Nanobody mutations against a viral DUF4326 domain-containing protein

The site on this viral DUF4326 domain-containing protein is mostly helical, and it mixes leucine, valine, methionine and tyrosine side chains with several glutamates. A binder has to cover the nonpolar surface while leaving the nearby carboxylates either solvated or paired. All structures here, and the effects of every mutation, come from computational prediction rather than measurement.

Target sequence: MEYITPVLINRHKGEFDVYIGRGTIWGNPHPIDPGQGISRQISIEMYREHLYKCLEDGTITVKDVLSLSGKRIGCSCSPLPCHGDVIIEVFNCIVEMLEE

Starting nanobody: QVQLQESGGGLVQAGGSLRLSCTTSGFTGGLYILSWFRQAPGEEREFVGEIVSGVDHRRYADSVKGRFTISRDNAKNTFYLQMNSLKTEDTAVYYCARRKILRPGKRDPSDYSPWGQGTQVTVSS

Co-folded model of the target and the binder:
């Protein structure tokens, strides 16, 4: 089976297939919050741990991640770095494990 | 409260075989990545191989490919390291460990928690 890396789309700038923002299983519960010392980079790293925890407890499955193959995934932040970059990173890691 | 416990270590002559076991508990049925590492005296922990839940994935370090095999018995909550064609340089304490974070790059021991207590494997000439 061939997997195609999803592409990140700013939902305000283009058509997309899957929304990954607030209110979805993909949302980042740790948004940027300068008042609490949460920079963009810190928010993204907190999301990395969050996403793995979701995979581990099954609230997001390997099948959920692989369902993003070939999809345009919509965020509110591109071209700025965001949690969507982590989703793509995890997708690629999972595909690498499957294709060995 | 994931728990891991190794067993099956011992003394074996070069060319021989040994099977290590890692008994697991506390997993909730989602994704898990379980790995074997080994550590010889005075050296850092070295990745040996891994298995991933729910998919047919196994990866091995180059130094053990073709000689070592990882398998899992879900009914017993146990995964195994079958070591064949053992060499004296395979002598080490063997650990099983759970990967706690998924990121690109080499398999660094800091990306793993918890670790088992270790089981000694000694290969004599």
């Amino acid at each position: 089976m061939e997997y195609i890396t999803p592409v990140l789309i700013n939902r305000h700038k283009g058509e997309f297939d899957v929304y990954i923002g607030r209110g979805t299983i993909w949302g980042n519960p740790h948004p940027i919050d300068p008042g609490q010392g949460i920079s963009r980079q810190i928010s993204i790293e907190m999301y990395r741990e969050h996403l793995y925890k979701c995979l581990e407890d099954g609230t997001i499955t390997v099948k959920d991640v692989l369902s993003l193959s070939g999809k345009r995934i919509g965020c509110s932040c591109s071209p700025l770095p965001c949690h969507g970059d982590v989703i793509i990173e995890v997708f690629n890691c999972i595909v690498e494990m499957l294709e060995e | 409260q994931v728990q891991l416990q190794e067993s099956g270590g011992g003394l074996v002559q070069a060319g021989g075989s040994l099977r290590l076991s890692c008994t697991t508990s506390g997993f909730t049925g989602g994704l898990y990545i379980l790995s074997w590492f080994r550590q010889a005296p005075g050296e850092e922990r070295e990745f040996v191989g891994e298995i991933v839940s729910g998919v047919d994935h196994r990866r091995y370090a180059d130094s053990v490919k073709g000689r070592f095999t990882i398998s899992r018995d879900n009914a017993k909550n146990t995964f195994y390291l079958q070591m064949n064609s053992l060499k004296t340089e395979d002598t080490a304490v063997y650990y099983c460990a759970r990967r706690k974070i998924l990121r690109p790059g080499k398999r660094d021991p800091s990306d793993y928690s918890p670790w088992g207590q270790g089981t000694q494997v000694t290969v004599s000439s």

Numbering is sequential along each chain and follows no antibody scheme. Each mutant is made from and compared with the reference, the best design so far, and its mutations carry forward only if it becomes the new reference.

V55W changes a CDR2 valine that rests against target Leu98. Carrying V55W, the nanobody is predicted to bind about as well as the start, which remains the reference. The tryptophan reaches target Met97 as well as Leu98, but the added contact brings no evident benefit.

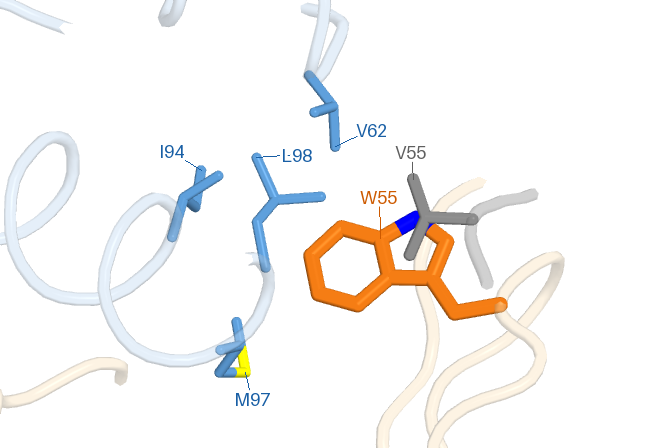
V55W beside target Val62, Ile94, Met97 and Leu98, with the old side chain gray, the new one orange and target residues blue. Only one of the repeated predictions is pictured each time, with dashes for its possible hydrogen bonds; the text goes by what most predictions agree on, which may be fewer bonds.

L31Y/H57R alters two loops. In CDR1, Leu31 touches target Leu55 and Val62 and shares a backbone hydrogen bond with Leu55; in CDR2, His57 lies against target Met97 and bonds to its backbone. The pair appears beneficial to predicted binding, and this mutant becomes the reference. Tyr31 keeps the leucine's contacts and adds target Ile94, while Arg57 bonds to the backbone of target Leu98. This comparison cannot assign the gain to either mutation.

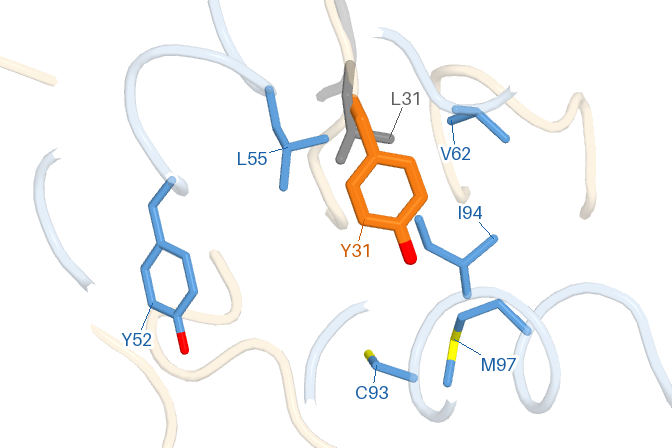
L31Y with nearby target residues, including Leu55, Val62 and Ile94.

R58A truncates a CDR2 arginine that has no consistent contact with the target. The R58A variant is expected to lose much of its affinity. Alanine makes no consistent contact either, so the interface does not explain the loss. The arginine may help support the nanobody's own structure.

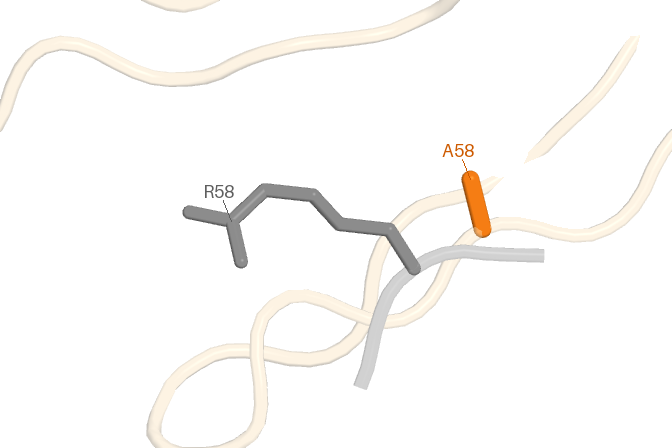
R58A, with no target residue near enough to draw.

E50V replaces a CDR2 glutamate that only grazes target Met97. With E50V, the nanobody is modelled as a stronger binder and becomes the reference. Valine is just as marginal a contact, but the pose shifts: binder Val52 moves from target Met97 to Leu98, and binder Tyr31 meets target Glu56. Removing a negative charge near a nonpolar patch on an acidic target plausibly helps.

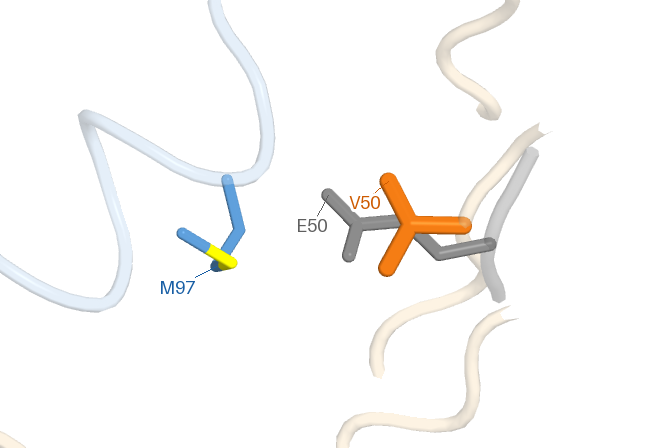
E50V near target Met97, with the old binder laid onto the new pose.

L102Y/P104Y puts two aromatic rings into CDR3. Leu102 sits against target Tyr52, Val90 and Cys93, with its backbone bonded to Tyr52, and Pro104 covers target Glu89, Asn92 and Cys93. The combination appears detrimental to computed binding. Tyr102 adds target Leu55 and Ile94, but Tyr104 only brushes Glu96, and binder Tyr31 loses its hold on target Leu55 and Glu56. The ring at 102 may crowd CDR1, though the lost proline contacts could matter as much.

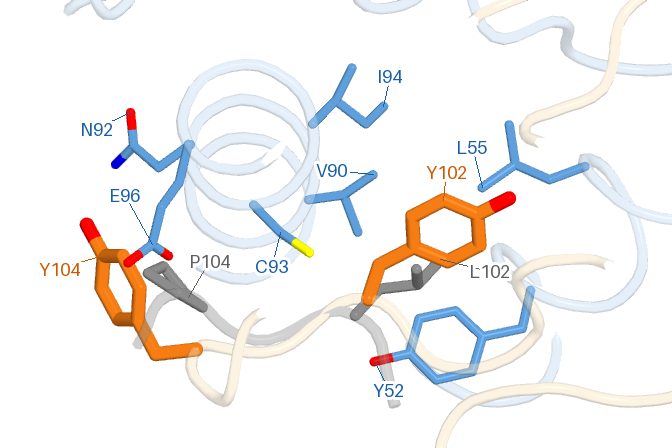
L102Y/P104Y among target Tyr52, Leu55, Val90, Asn92, Cys93, Ile94 and Glu96.

Y31I exchanges the CDR1 tyrosine, which lies against target Leu55 and Glu56, for a branched aliphatic residue. The variant is predicted to keep roughly the affinity of the reference, which stays unchanged. Ile31 retains the backbone bond to target Leu55 and touches Leu55, Val62 and Ile94, suggesting that the position does not need a ring.

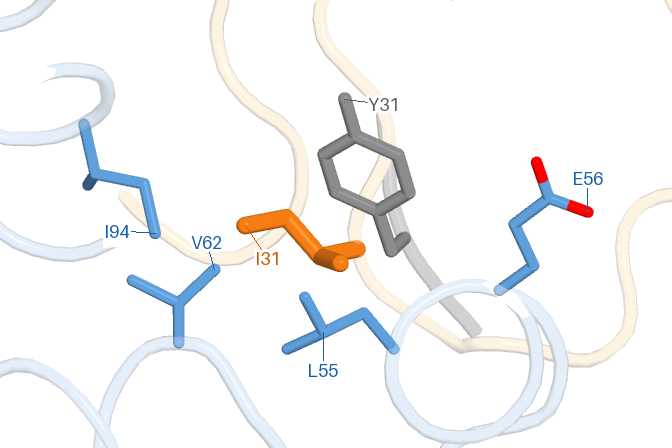
Y31I beside target Leu55, Glu56, Val62 and Ile94.

R103L removes the charge from a CDR3 residue that leans on target Glu89. Carrying R103L, the nanobody is predicted to be a far weaker binder. It cannot be placed reliably on the target, so there are no new contacts to read. A positive side chain near that glutamate may help position the loop.

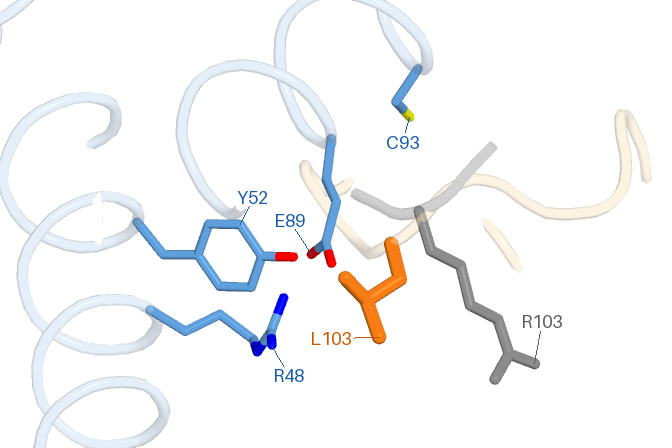
R103L with target Arg48, Tyr52, Glu89 and Cys93.

V55Y returns to the CDR2 valine beside target Leu98. In the prediction, it appears strongly detrimental to binding. The tyrosine leaves Leu98 for target Val62, Lys63 and Leu66. Size alone is a poor explanation, because tryptophan is tolerated in the starting design. Tryptophan keeps the Leu98 contact, however, and the pose has shifted since then; either difference could matter.

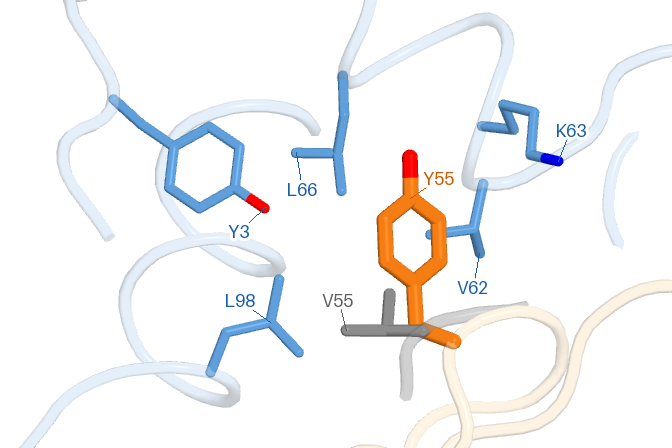
V55Y among target Tyr3, Val62, Lys63, Leu66 and Leu98.

V52M/V55Y combines that tyrosine with a second CDR2 change. Both valines touch target Leu98, and Val52 also meets target Val62. The double variant is expected to lose a great deal of affinity. Met52 adds target Ile94, while Tyr55 hydrogen-bonds to target Tyr3 and contacts Val62, Leu66 and Leu98. Tyrosine thus fares badly in both mutants, with or without the Leu98 contact, and the methionine's own effect is unresolved.

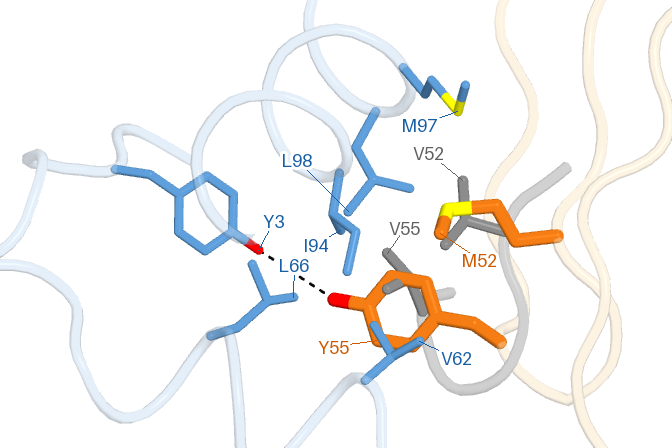
V52M/V55Y with target Tyr3, Val62, Leu66, Ile94, Met97 and Leu98.

P104S replaces the CDR3 proline that covers target Glu89, Asn92 and Cys93. With serine there, the nanobody is computed to bind more weakly than the reference. Ser104 only skims those residues and target Glu96. The proline ring probably supplies both a compact packing surface and a restraint on the loop.

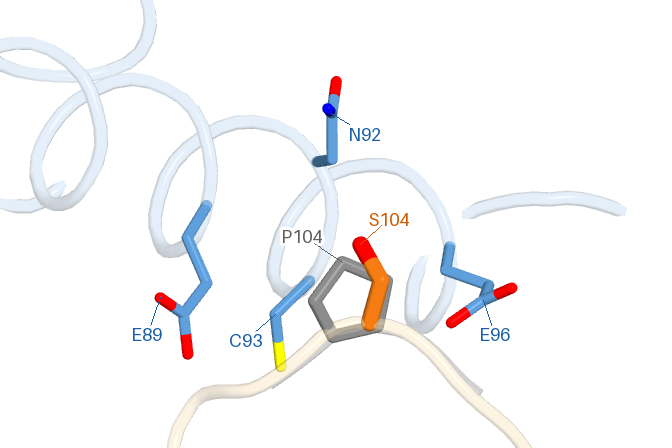
P104S beside target Glu89, Asn92, Cys93 and Glu96.

I101P changes a CDR3 isoleucine that makes only glancing contact with target Tyr52 and Cys93. The mutation appears highly detrimental to predicted binding, and no reliable bound arrangement emerges. Proline removes a backbone NH and restricts torsion angles, which may distort the loop just ahead of binder Leu102.

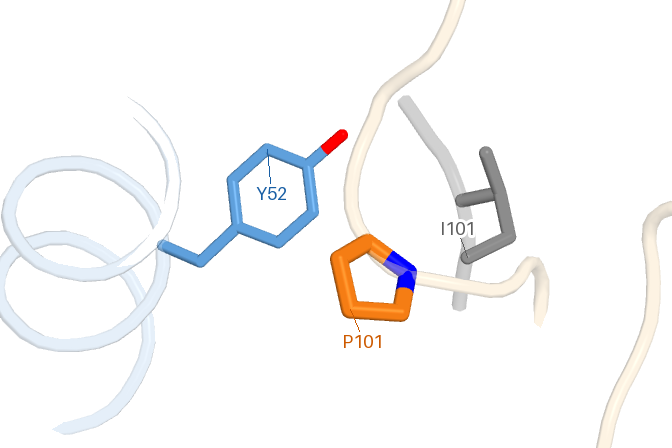
I101P near target Tyr52, with the variant laid onto the earlier design's pose.

Y31E/Y112L replaces two tyrosines: Tyr31 in CDR1 contacts target Leu55 and Glu56, and Tyr112 in CDR3 just reaches target Met97. This variant is predicted to suffer a large loss of affinity. Its placement is too uncertain to show contacts. A carboxylate beside target Leu55 and Glu56 is plausibly unfavorable, but the change at 112 may contribute too.

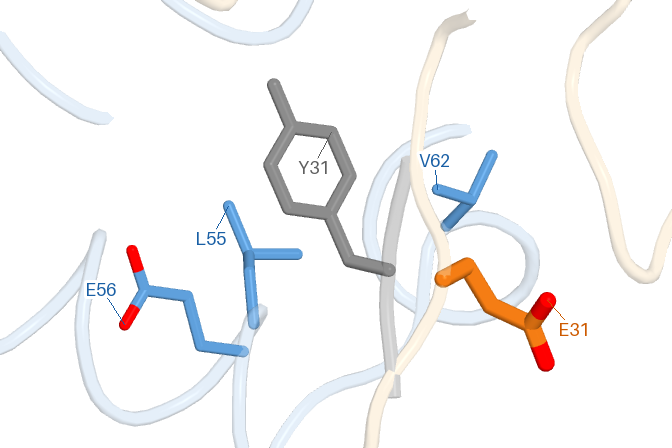
Y31E near target Leu55, Glu56 and Val62, with the variant laid onto the earlier design's pose.

K100W/I101V alters adjacent CDR3 residues. Both lightly touch target Tyr52, and Ile101 also grazes Cys93. Carrying the pair, the nanobody is expected to bind far more weakly. Trp100 only brushes target Tyr52 and Glu56, and Val101 only Tyr52. These small contact changes explain little; lost positive charge or an altered loop shape could be responsible.

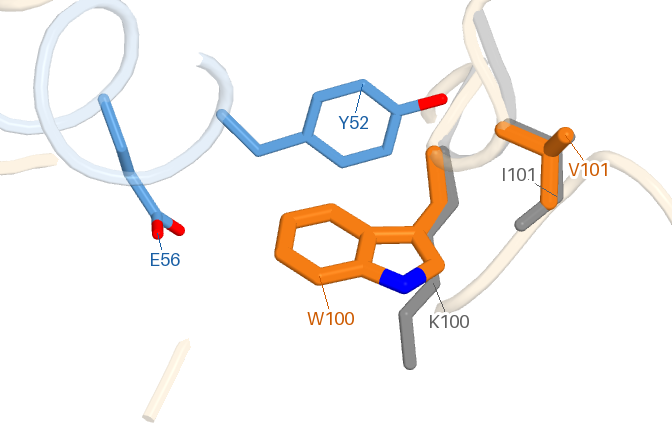
K100W/I101V beside target Tyr52 and Glu56.

R59Y changes a CDR2 arginine that lies along target Glu99 and Glu100 and bonds to the backbone of Glu99. R59Y appears detrimental to modelled binding. Tyrosine still touches both glutamates and bonds to the backbone of Glu100 instead. With contact largely preserved, the likely cost is the missing positive charge at the target's acidic end.

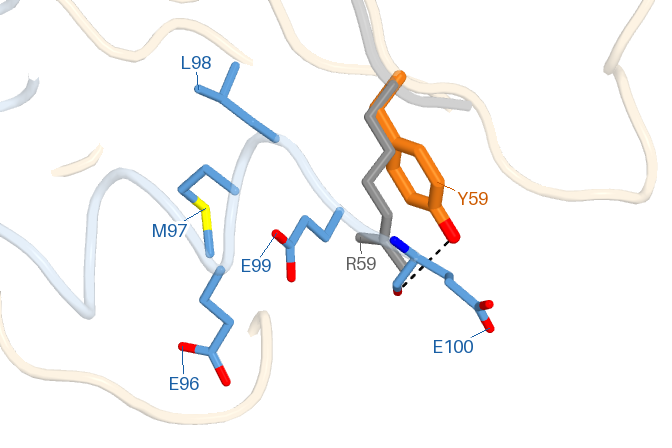
R59Y alongside target Glu96, Met97, Leu98, Glu99 and Glu100.

L102I swaps the CDR3 leucine on target Tyr52, Val90 and Cys93 for its isomer. The L102I variant is predicted to lose affinity sharply. Isoleucine keeps the same partners and the backbone bond to Tyr52, so the contacts do not account for the drop. Branching closer to the backbone may fit this spot less well.

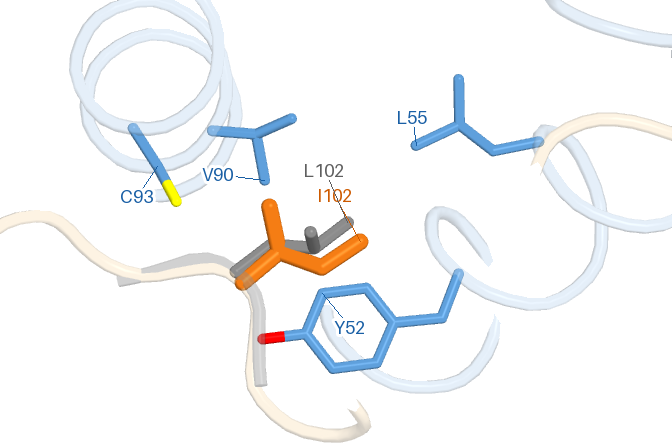
L102I among target Tyr52, Leu55, Val90 and Cys93.

Y31L restores the starting CDR1 residue in place of the tyrosine on target Leu55 and Glu56. Carrying Y31L, the nanobody is predicted to be a stronger binder and becomes the reference. Leu31 keeps the backbone bond and nestles against target Leu55 and Val62. Since isoleucine only matches tyrosine, leucine's shape seems to matter beyond its nonpolar character. The result also hints that H57R drives the earlier paired gain, although the background now differs.

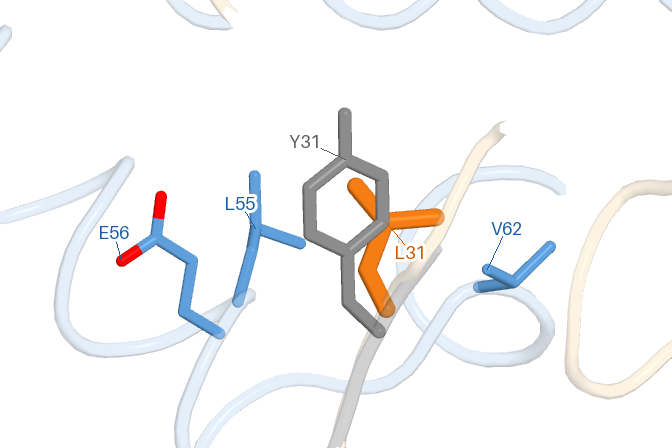
Y31L beside target Leu55, Glu56 and Val62.

T28Y/R59Y changes CDR1 Thr28, which bonds to the backbone of target Glu56, and CDR2 Arg59, which rests on target Glu99 and Glu100. The pair appears severely detrimental to computed binding. Tyr28 loses the hydrogen bond and scarcely reaches Glu56, while Tyr59 keeps both glutamate contacts. R59Y alone is unfavorable in the previous reference, and the lost threonine bond may add to that cost.

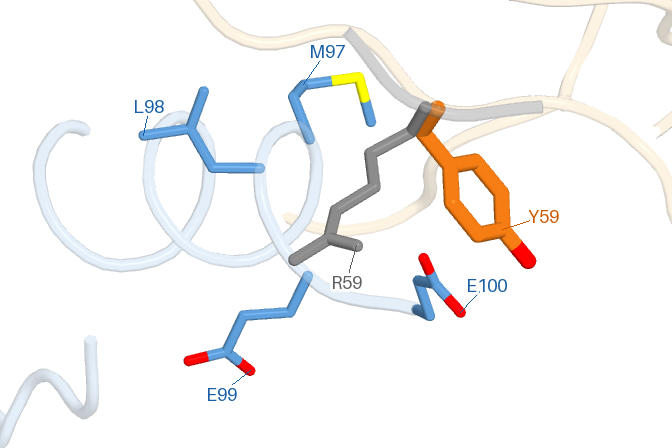
R59Y beside target Met97, Leu98, Glu99 and Glu100.

G105Y adds a large side chain to a CDR3 glycine whose backbone bonds to target Glu96. The variant is expected to have much lower affinity. Tyrosine lies against Glu96 without that bond. Binder Leu102 also loses its bond to target Tyr52, and binder Arg103 and Arg59 lose contact with target Glu89 and Glu99, respectively. Glycine probably permits a loop shape on which its neighbors depend.

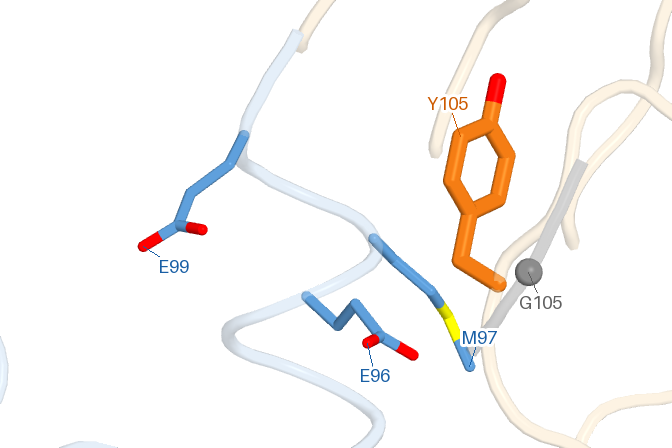
G105Y near target Glu96, Met97 and Glu99, with the old binder laid onto the new pose.

G54N replaces a CDR2 glycine that is just within reach of target Lys63. With G54N, the nanobody is modelled as a far weaker binder. Asparagine only skims target Thr61, Val62 and Lys63, yet the pose shifts. Contacts form with target Met97 and Glu100, while binder Thr28, Arg103 and Pro104 lose interactions with target Glu56, Glu89 and Asn92, respectively. The loop may need glycine's small size or backbone freedom.

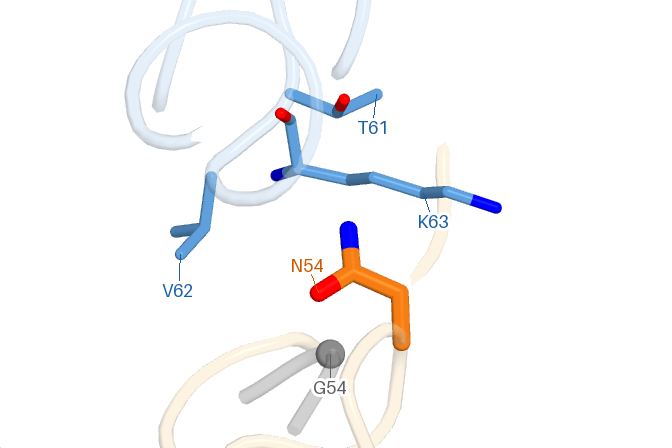
G54N beside target Thr61, Val62 and Lys63.

The best design overall is the reference produced by Y31L. It differs from the start only by E50V/H57R and is predicted to bind far better.

Final nanobody: QVQLQESGGGLVQAGGSLRLSCTTSGFTGGLYILSWFRQAPGEEREFVGVIVSGVDRRRYADSVKGRFTISRDNAKNTFYLQMNSLKTEDTAVYYCARRKILRPGKRDPSDYSPWGQGTQVTVSS

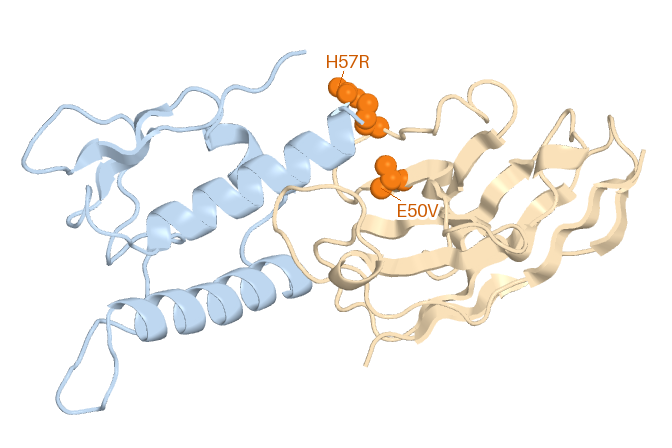
The final complex, with the target pale blue, the binder pale orange and side chains that differ from the start as orange spheres.

The predictions favor a binder that covers this target's nonpolar surface with modestly sized aliphatic side chains. Binder Leu31 sits on target Leu55 and Val62, Ile33 on target Met97, and Val52 and Val55 on target Leu98. In CDR3, Leu102 fits against target Tyr52, Val90 and Cys93, and Pro104 against target Glu89, Asn92 and Cys93. Shape counts, with leucine preferred to isoleucine at both 31 and 102.

Around that core, they favor positive charge and backbone hydrogen bonds. Binder Arg98 and Arg103 form salt bridges with target Glu56 and Glu89, Arg59 lies along the target's terminal glutamates, and Arg57 bonds to the backbone of target Leu98. Binder position 50 does better with valine than with glutamate. In CDR1, Thr28, Gly30 and Leu31 hold the target backbone at Leu55 and Glu56.

The predictions argue against removing the binder's arginines at 58, 59 and 103, replacing its glycines at 54 and 105, or placing proline at 101, serine at 104 or tyrosine at 55. A larger side chain that touches more of the target does not reliably improve predicted binding, and residues that hardly touch it can still be costly to change.